# Shaping a minibinder for a bacterial SRPBCC protein

The target was a bacterial protein of the SRPBCC family, or possibly one domain of it. Its binding site combined an exposed strand edge, a hydrophobic surface between strands and a helix, and a polar patch with several basic side chains.

The target sequence: MDLTATLDAACTVEALRAWVDDLSRYPDWLTIVPRAETEQGSDPSAWAVELRAKVGPIARSKRLRMIRTVDDPGHIRFEREETDGRSHSPWVLDAVIESSEVGARLTMGLHYGGSFGAGLFERLLADEIEASKETLRSLVE

The starting design, a minibinder of 63 residues: QDYGPPKSPEESRRFHRFLGRYVRREVRRIARKARRGEAEAARRELRRLLTHAALAYILSEYD

The two are predicted to dock like this:
């Protein structure tokens, strides 16, 4: 499964990048990540990230260990890397930040390597991300 | 109630079956709403249901 979402905001590239280069700030704007905590002293930088979905009266949560594998001025990448010796479904998150006519543009890419059927879910998850995009815009503008 | 990741493949399968039953029940309820003339509300509710269920399915995989 591969998702892409784009946001244009009236801010500097540096201001927008500061909201997406550290997973500990994602809970302030990304609804599916209620918690993300920095692992102290980790090299490469790492976070304990909680993903959460609520279905009726029940919520499911999953904790992922994510490391930052790319830290360039215009490109940040986080990848799932667990420390338990087991094989895990990959999660890869890309953030590409560039100048735009209105100020800055963020392009987020999410890759999930599990066995779930991708097409319908990709469309549905993109709709959920729209609200998070508006929250992020309000924080940087 | 929040549930953590499944502790076994069997726990994952049990939750997936529960989720399937829950979704089918909710789809029937939403379809009744649509037949009563609330088609726009029913469509929005269905999209939200399917989105949250799909994410819950992924989060309940044993991996």
């Amino acid at each position: 499964m591969d998702l892409t979402a784009t946001l244009d905001a009236a801010c500097t590239v540096e201001a927008l990048r500061a909201w997406v280069d550290d997973l500990s700030r994602y809970p302030d704007w990304l609804t599916i990540v209620p918690r993300a905590e920095t692992e102290q002293g980790s090299d490469p930088s790492a976070w304990a990230v909680e993903l959460r979905a609520k279905v009726g009266p029940i919520a499911r949560s999953k904790r992922l260990r994510m490391i930052r594998t790319v830290d360039d001025p215009g490109h940040i990448r986080f990848e799932r890397e667990e420390t338990d010796g087991r094989s895990h479904s990959p999660w890869v998150l890309d953030a590409v930040i560039e100048s735009s006519e209105v100020g800055a543009r963020l392009t987020m890419g999410l890759h999930y390597g599990g066995s779930f059927g991708a097409g319908l879910f990709e469309r549905l998850l993109a709709d959920e991300i729209e609200a998070s995009k508006e929250t992020l815009r309000s924080l940087v503008e | 109630q929040d549930y953590g990741p499944p502790k076994s493949p069997e726990e994952s399968r049990r939750f997936h079956r529960f989720l399937g039953r829950y979704v089918r029940r909710e789809v029937r309820r939403i379809a009744r709403k649509a037949r009563r003339g609330e088609a726009e509300a029913a469509r929005r509710e269905l999209r939200r249901l399917l989105t949250h269920a799909a994410l819950a399915y992924i989060l309940s995989e044993y991996d």

All structures and binding outcomes here were predicted by computer, and none came from an experiment.

The binder began with a short strand that paired with the target's backbone at Pro57, Ala59 and Ser61. Its first helix rested on target Val55, Pro57 and Ile58, its second helix crossed the hydrophobic surface, and its tail reached the polar patch around target Lys62. Each variant was made from the current lead, meaning the best design up to that point.

## The two ends of the binder

The first mutation, G4S, fell just after the binder's strand, where the backbone of Gly4 hydrogen-bonded to target Arg60. Computed binding went up, and the variant became the current lead. Ser4 made no steady contact with the target, however. Binder Gln1 also lost its backbone pairing, and binder Tyr3 came off target Ile58. The only gain was distant, between binder Thr51 and target Glu128, so the contacts did not readily explain the improvement.

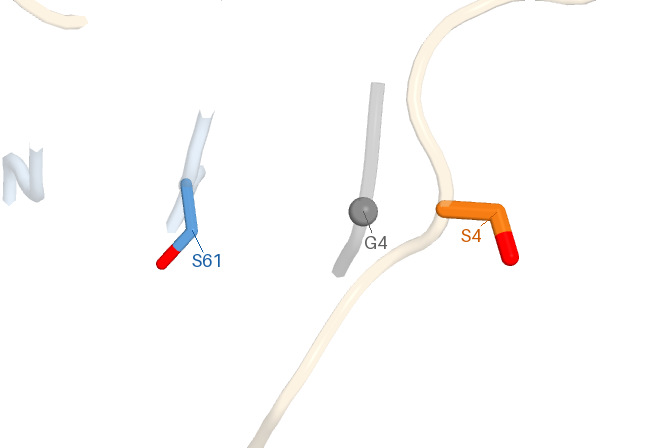
G4S beside target Ser61, with the old side chain in gray, the new one in orange and the target's residues in blue. In every panel, a dashed line is a polar contact in that particular model; the description keeps to bonds found in a majority of the models.

At the opposite end, D63N removed a side-chain charge. Binder Asp63 formed a salt bridge with target Lys62, hydrogen-bonded to target Ser89 and Tyr112, and used its backbone to hold target Arg80 and His88. The mutation was predicted to be tolerated, with little change, and the lead stayed as it was. Asn63 kept the backbone bonds and rested against target His88, while the backbone of binder Tyr62 reached target Arg86. These contacts may have offset the lost side-chain interactions.

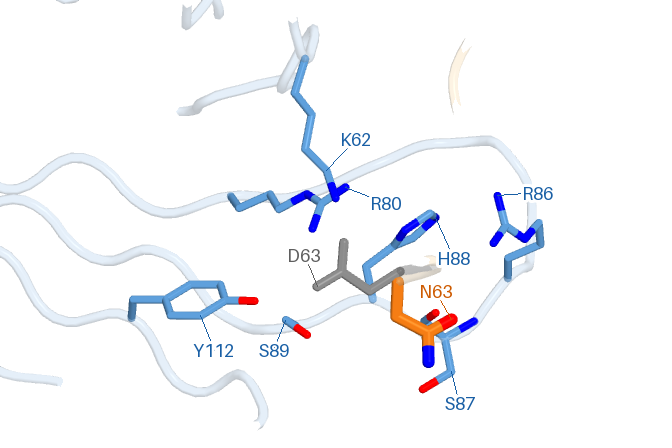
D63N among target Lys62, Arg80, Arg86, His88, Ser89 and Tyr112.

## The second helix and nearby loops

L49P/A54V changed two residues of the binder's second helix. Leu49 only grazed target Val55, whereas Ala54 sat against target Phe116 and Phe121. This variant ranked far lower. Val54 still met both rings, but Pro49 had no steady target contact, and binder Tyr22 in the first helix lost its packing against target Pro57 and Ile58. Proline cannot donate the backbone hydrogen bond a helix needs, which made it the likelier culprit, though neither mutation was tested alone.

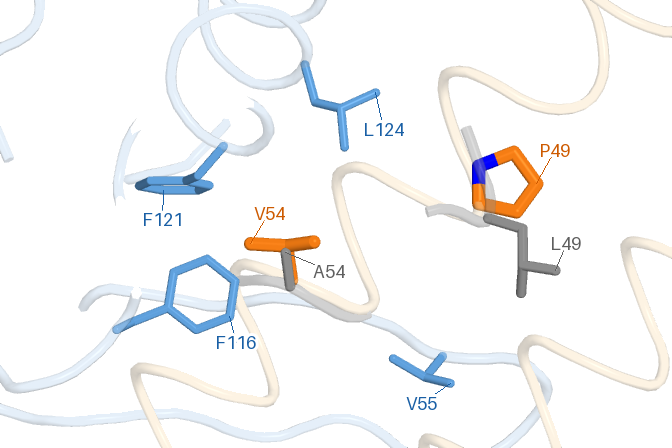
L49P/A54V with target Val55, Phe116, Phe121 and Leu124.

Next came P5D/H52R. Binder Pro5, in the loop after the strand, had no consistent partner, while binder His52 hydrogen-bonded to target Glu128 and the backbone of target Lys54. The pair was predicted to be advantageous and joined G4S in the current lead.

The binder's new Arg52 lay along target Lys54 and formed a salt bridge with target Glu128. Asp5 settled against target Lys62, and binder Ser4 now paired with the backbone of target Ser61. Arginine's reach and charge probably suited the glutamate, and removing proline may have let the loop adjust, but the credit could not be divided.

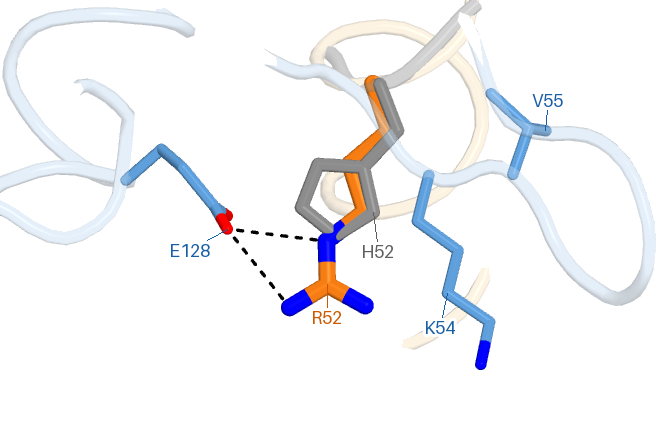
H52R with target Lys54, Val55 and Glu128.

I58Y/D63Q enlarged two binder side chains. The binder's Ile58 nestled among target Trp91, Tyr112, Phe116 and Phe121, and its Asp63 held the polar network around target Lys62 and Ser89. Predicted affinity was much lower. Tyr58 retained the tryptophan and tyrosine but lost both phenylalanines, and Gln63 merely skimmed the polar patch. Binder Ala54 also parted from target Phe116. Either replacement may have been too large for its place.

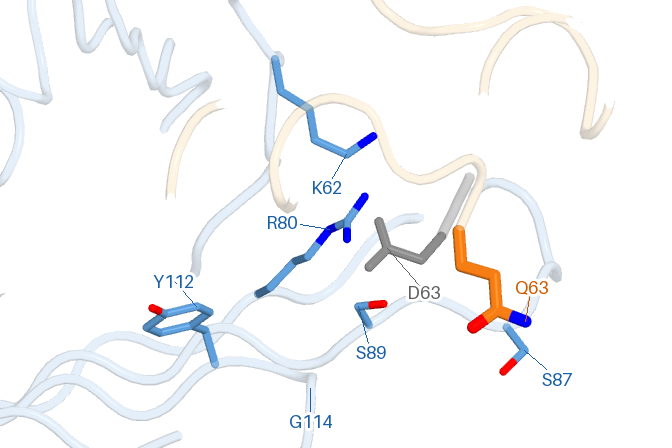
D63Q with target Lys62, Arg80, Ser87, Ser89, Tyr112 and Gly114.

In R47M/Y62F, the residues replaced were binder Arg47, which leaned on target Leu124, and binder Tyr62, which lay against target Arg86 and hydrogen-bonded to it. Computed binding went down sharply. Met47 still reached the leucine, but Phe62 moved over to target Ser89 and Trp91, with its backbone bonded to target Lys62. Binder Ser4, Asp5 and Arg52 all lost contacts. Removing the tyrosine hydroxyl may have repositioned the tail, although the loss of charge at binder position 47 could also have mattered.

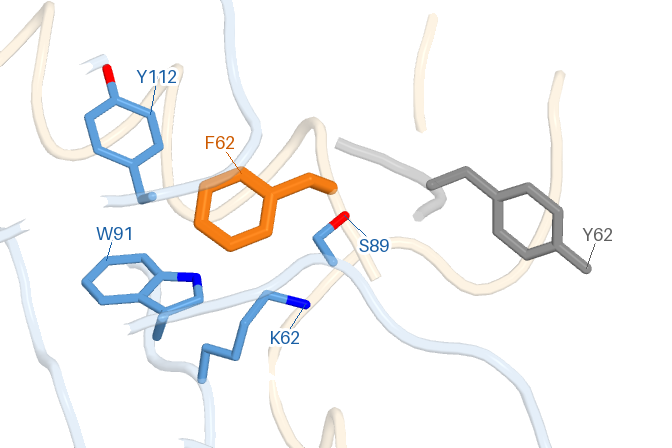
Y62F with target Lys62, Ser89, Trp91 and Tyr112, with the old binder superimposed on the new pose.

L49R/A53I altered binder Leu49 and Ala53, both in only faint contact with target Val55. The variant was predicted to bind far worse. Ile53 did pack against that valine, and Arg49 brushed target Gly56. However, binder Tyr22 again left target Pro57 and Ile58, this time bonding to the backbone of Gly56. The mutated positions may have helped to place the first helix, a role that their sparse target contacts would not reveal.

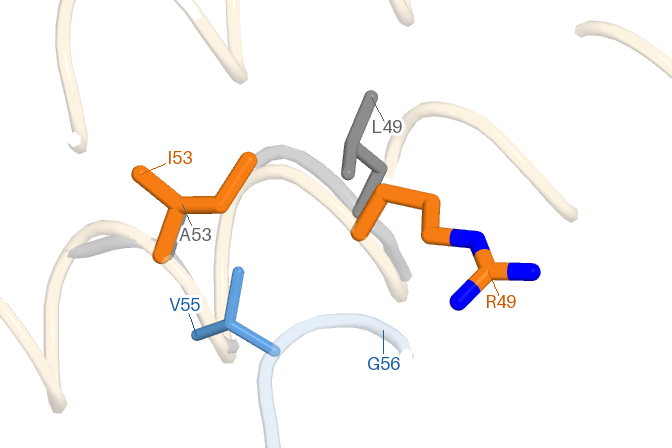
L49R/A53I beside target Val55 and Gly56.

L50P/A53M replaced binder Leu50, which had no steady target contact in this lead, along with the same alanine near target Val55. The combination was predicted to be severely damaging. No reliable bound arrangement emerged, so there were no new contacts to interpret. A proline within the helix was again a plausible cause, and crowding by the methionine was another.

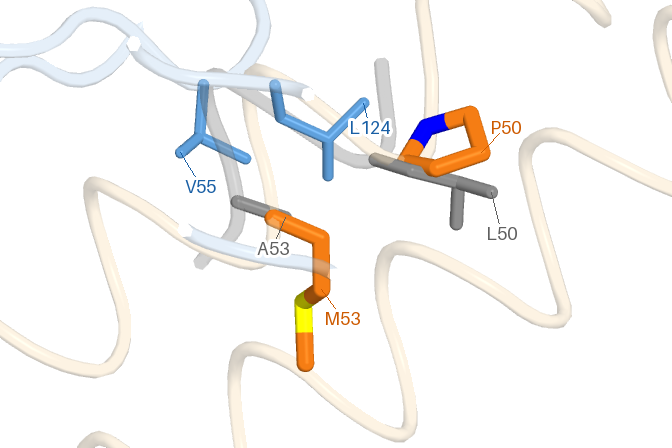
L50P/A53M with target Val55 and Leu124.

L50M/A56L changed Leu50 again, together with binder Ala56, which lightly touched target Ala53, Val55 and Arg60. It ranked about level with the current lead and was not carried forward. Met50 just reached target Leu124, while Leu56 spread across target Ala53, Val55, Ile58, Ala59 and Arg60. Meanwhile, binder Leu59 lost target Arg60, and binder Glu61 lost its backbone bond to target Lys62. There seemed to be room for the leucine, but these losses may have cancelled its extra packing.

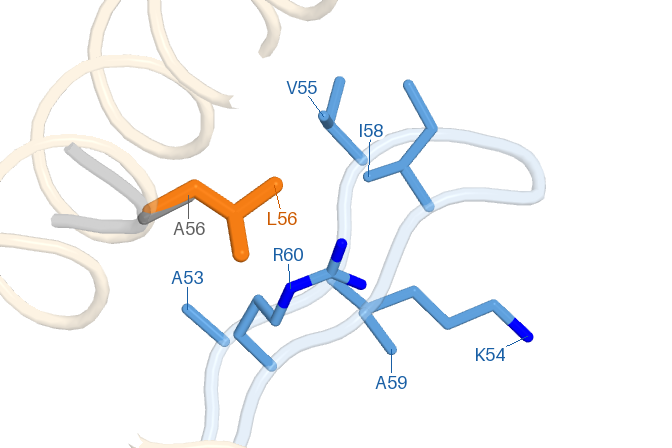
A56L with target Ala53, Lys54, Val55, Ile58, Ala59 and Arg60.

The single mutation L59K put a positive charge where binder Leu59 had lain against target Leu51, Arg52, Ala53, Arg60 and Lys62. Computed binding fell steeply, and the complex could not be modelled with confidence. Leucine can cover both nonpolar residues and the hydrocarbon stems of basic ones. Lysine would probably have had to bury its charge there, close to other positive charges.

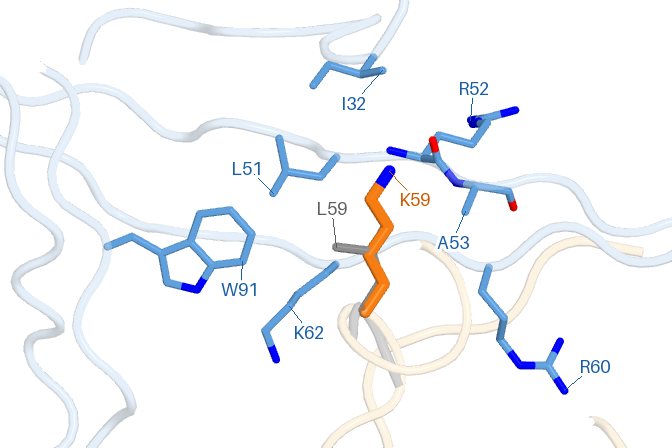
L59K with target Ile32, Leu51, Arg52, Ala53, Arg60, Lys62 and Trp91.

## The polar patch and the strand edge

D5Y/L49V combined a loop mutation with a helix mutation. Binder Asp5 rested on target Lys62, and binder Leu49 was at the fringe of target Val55. The variant ranked far below the lead. Tyr5 kept the lysine contact and added a hydrogen bond to target Arg86, while Val49 had no stable target partner.

Once more, binder Tyr22 lost target Pro57 and Ile58, as it had in every variant that replaced Leu49. This pattern suggested that the leucine supported the arrangement of the two helices, although a second mutation was always present.

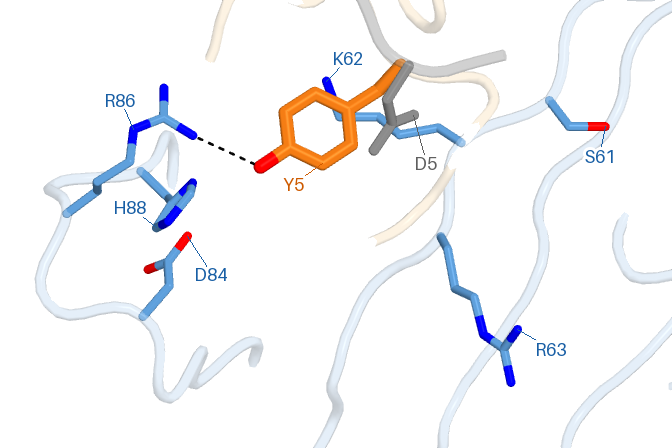
D5Y with target Ser61, Lys62, Arg63, Asp84, Arg86 and His88.

D63N then returned, in a lead that now contained P5D/H52R. Binder Asp63 had its salt bridge to target Lys62 and hydrogen bonds to target Arg80, His88, Ser89 and Tyr112. Predicted affinity was essentially unchanged, and the lead kept its aspartate. Asn63 preserved the network, with a hydrogen bond to the lysine in place of the salt bridge. Both asparagine variants thus suggested that size and hydrogen bonding mattered more here than side-chain charge.

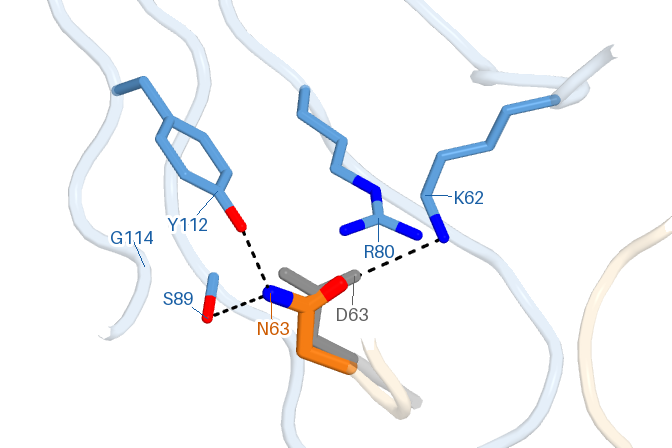
D63N with target Lys62, Arg80, Ser89, Tyr112 and Gly114.

Y3F/S4G removed a hydroxyl from the binder's strand and restored the original glycine. In the lead, Tyr3 lay against target Arg63, and Ser4 bonded to the backbone of target Ser61. The variant was predicted to bind better and became the current lead.

Phe3 packed against target Ile58 and Arg60 and paired with the backbone of target Ala59 and Ser61, while Gly4 bonded to target Arg60 again. Binder Gln1 recovered its backbone pairing, and binder Asp2 formed a salt bridge with target Arg52. The strand was back in its starting alignment, which phenylalanine may have suited better than tyrosine did. Since serine had earlier outranked glycine, the preference at binder position 4 probably depended on its neighbours.

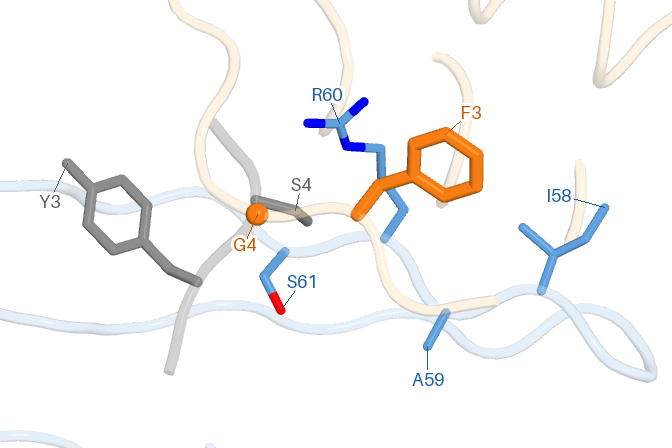
Y3F/S4G with target Ile58, Ala59, Arg60 and Ser61, with the old binder superimposed on the new pose.

## Around target Arg60 and Lys62

R48S/L59V shortened two side chains on the binder's second helix. Arg48 hardly reached target Glu128, while Leu59 now contacted target Leu51, Arg52, Ala53, Lys62 and Trp91. Predicted affinity was lower. Val59 stayed on the target's strands, gaining Arg60 and Ser61 but losing Arg52 and Trp91. The binder's own Arg52 also came away from target Lys54. Valine may have been too short to fill the space, though a contribution from R48S could not be excluded.

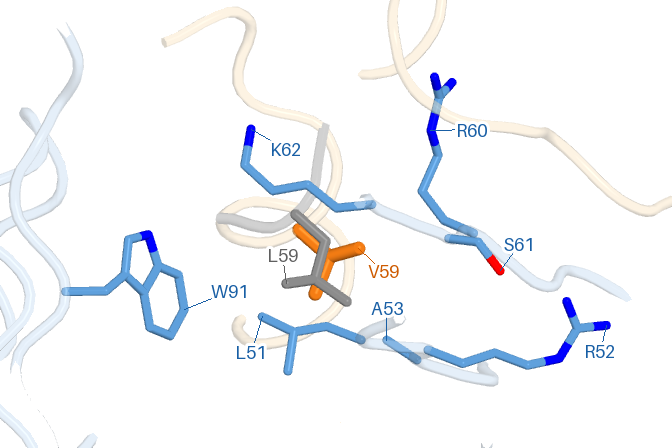
L59V with target Leu51, Arg52, Ala53, Arg60, Ser61, Lys62 and Trp91.

E61S trimmed binder Glu61, a tail residue whose backbone hydrogen-bonded to target Lys62. The mutation was predicted to be damaging. The serine kept that bond, and elsewhere binder Ile58 lost target Met1 while binder Asp63 gained packing against target Tyr112. These small shifts offered no clear explanation. One possibility was that glutamate's negative charge complemented this basic region even without a direct salt bridge.

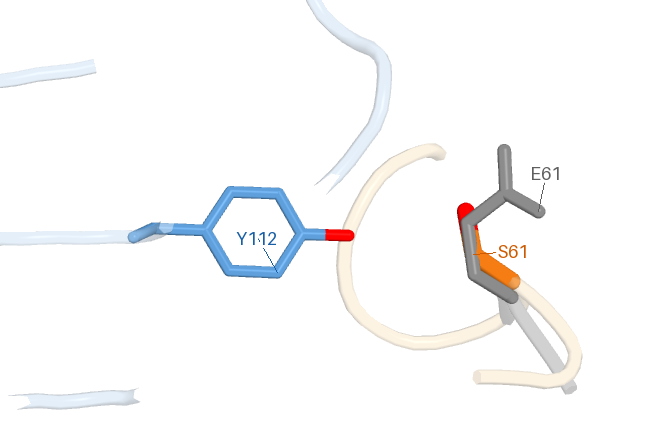
E61S beside target Tyr112.

G4V added a branched side chain at binder Gly4, whose backbone was bonded to target Arg60. Computed binding went down. Val4 made only glancing contact with target Ser61, binder Gln1 lost its backbone pairing, and binder Phe3 left target Ile58. Serine had caused similar losses yet ranked higher in an earlier background, so the losses alone could not account for the result. The loop may have accommodated a small polar residue more easily than a bulky, branched one.

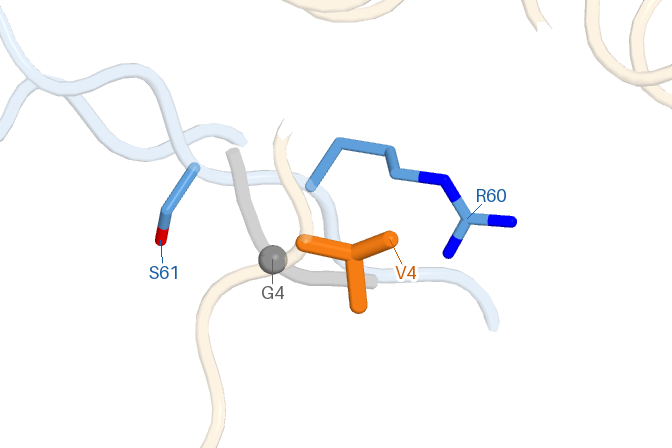
G4V with target Arg60 and Ser61.

## The interface as a whole

The best design overall was the lead produced by Y3F/S4G. With glycine restored at position 4, it differed from the start by Y3F/P5D/H52R. It was predicted to bind far better than the starting design, and its interface was modelled with confidence.

The final sequence: QDFGDPKSPEESRRFHRFLGRYVRREVRRIARKARRGEAEAARRELRRLLTRAALAYILSEYD

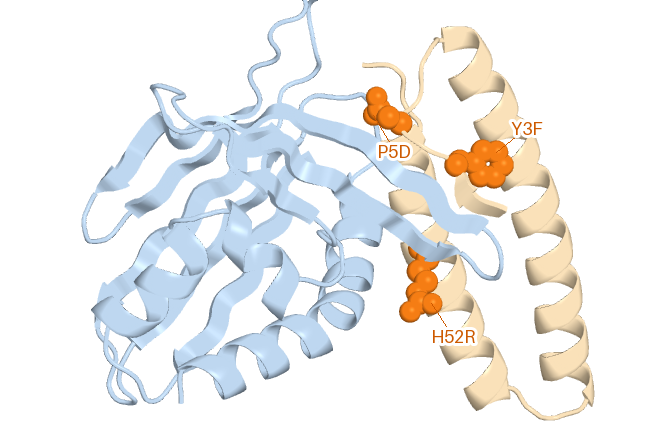
The final complex, with the target in pale blue, the binder in pale orange and the side chains changed from the start as orange spheres.

Along the target's exposed strand edge, the predictions favored backbone pairing by a short binder strand, with Phe3 followed by a flexible Gly4 and by Asp5. On the second helix, they favored a long, positive Arg52 facing target Glu128. Each retained mutation arrived as part of a pair, so the support was for these combinations.

The hydrophobic centre of the modelled interface rested on binder Ala54 and Ile58 against the target's aromatic rings, and on binder Leu59 against its strands. Binder Leu49 appeared worth keeping to position Tyr22. In the tail, the predictions favored Glu61, Tyr62 and a short polar residue at position 63, where aspartate and asparagine fared alike.

The clearest things to avoid in the binder were lysine at position 59, serine at 61 and valine at 4, each of which lowered computed binding on its own. Paired mutations also cautioned against prolines in the second helix, larger side chains at positions 53, 58 and 63, and a shorter one at 59. Added contacts did not reliably raise predicted affinity, so each gain had to be weighed against what it displaced.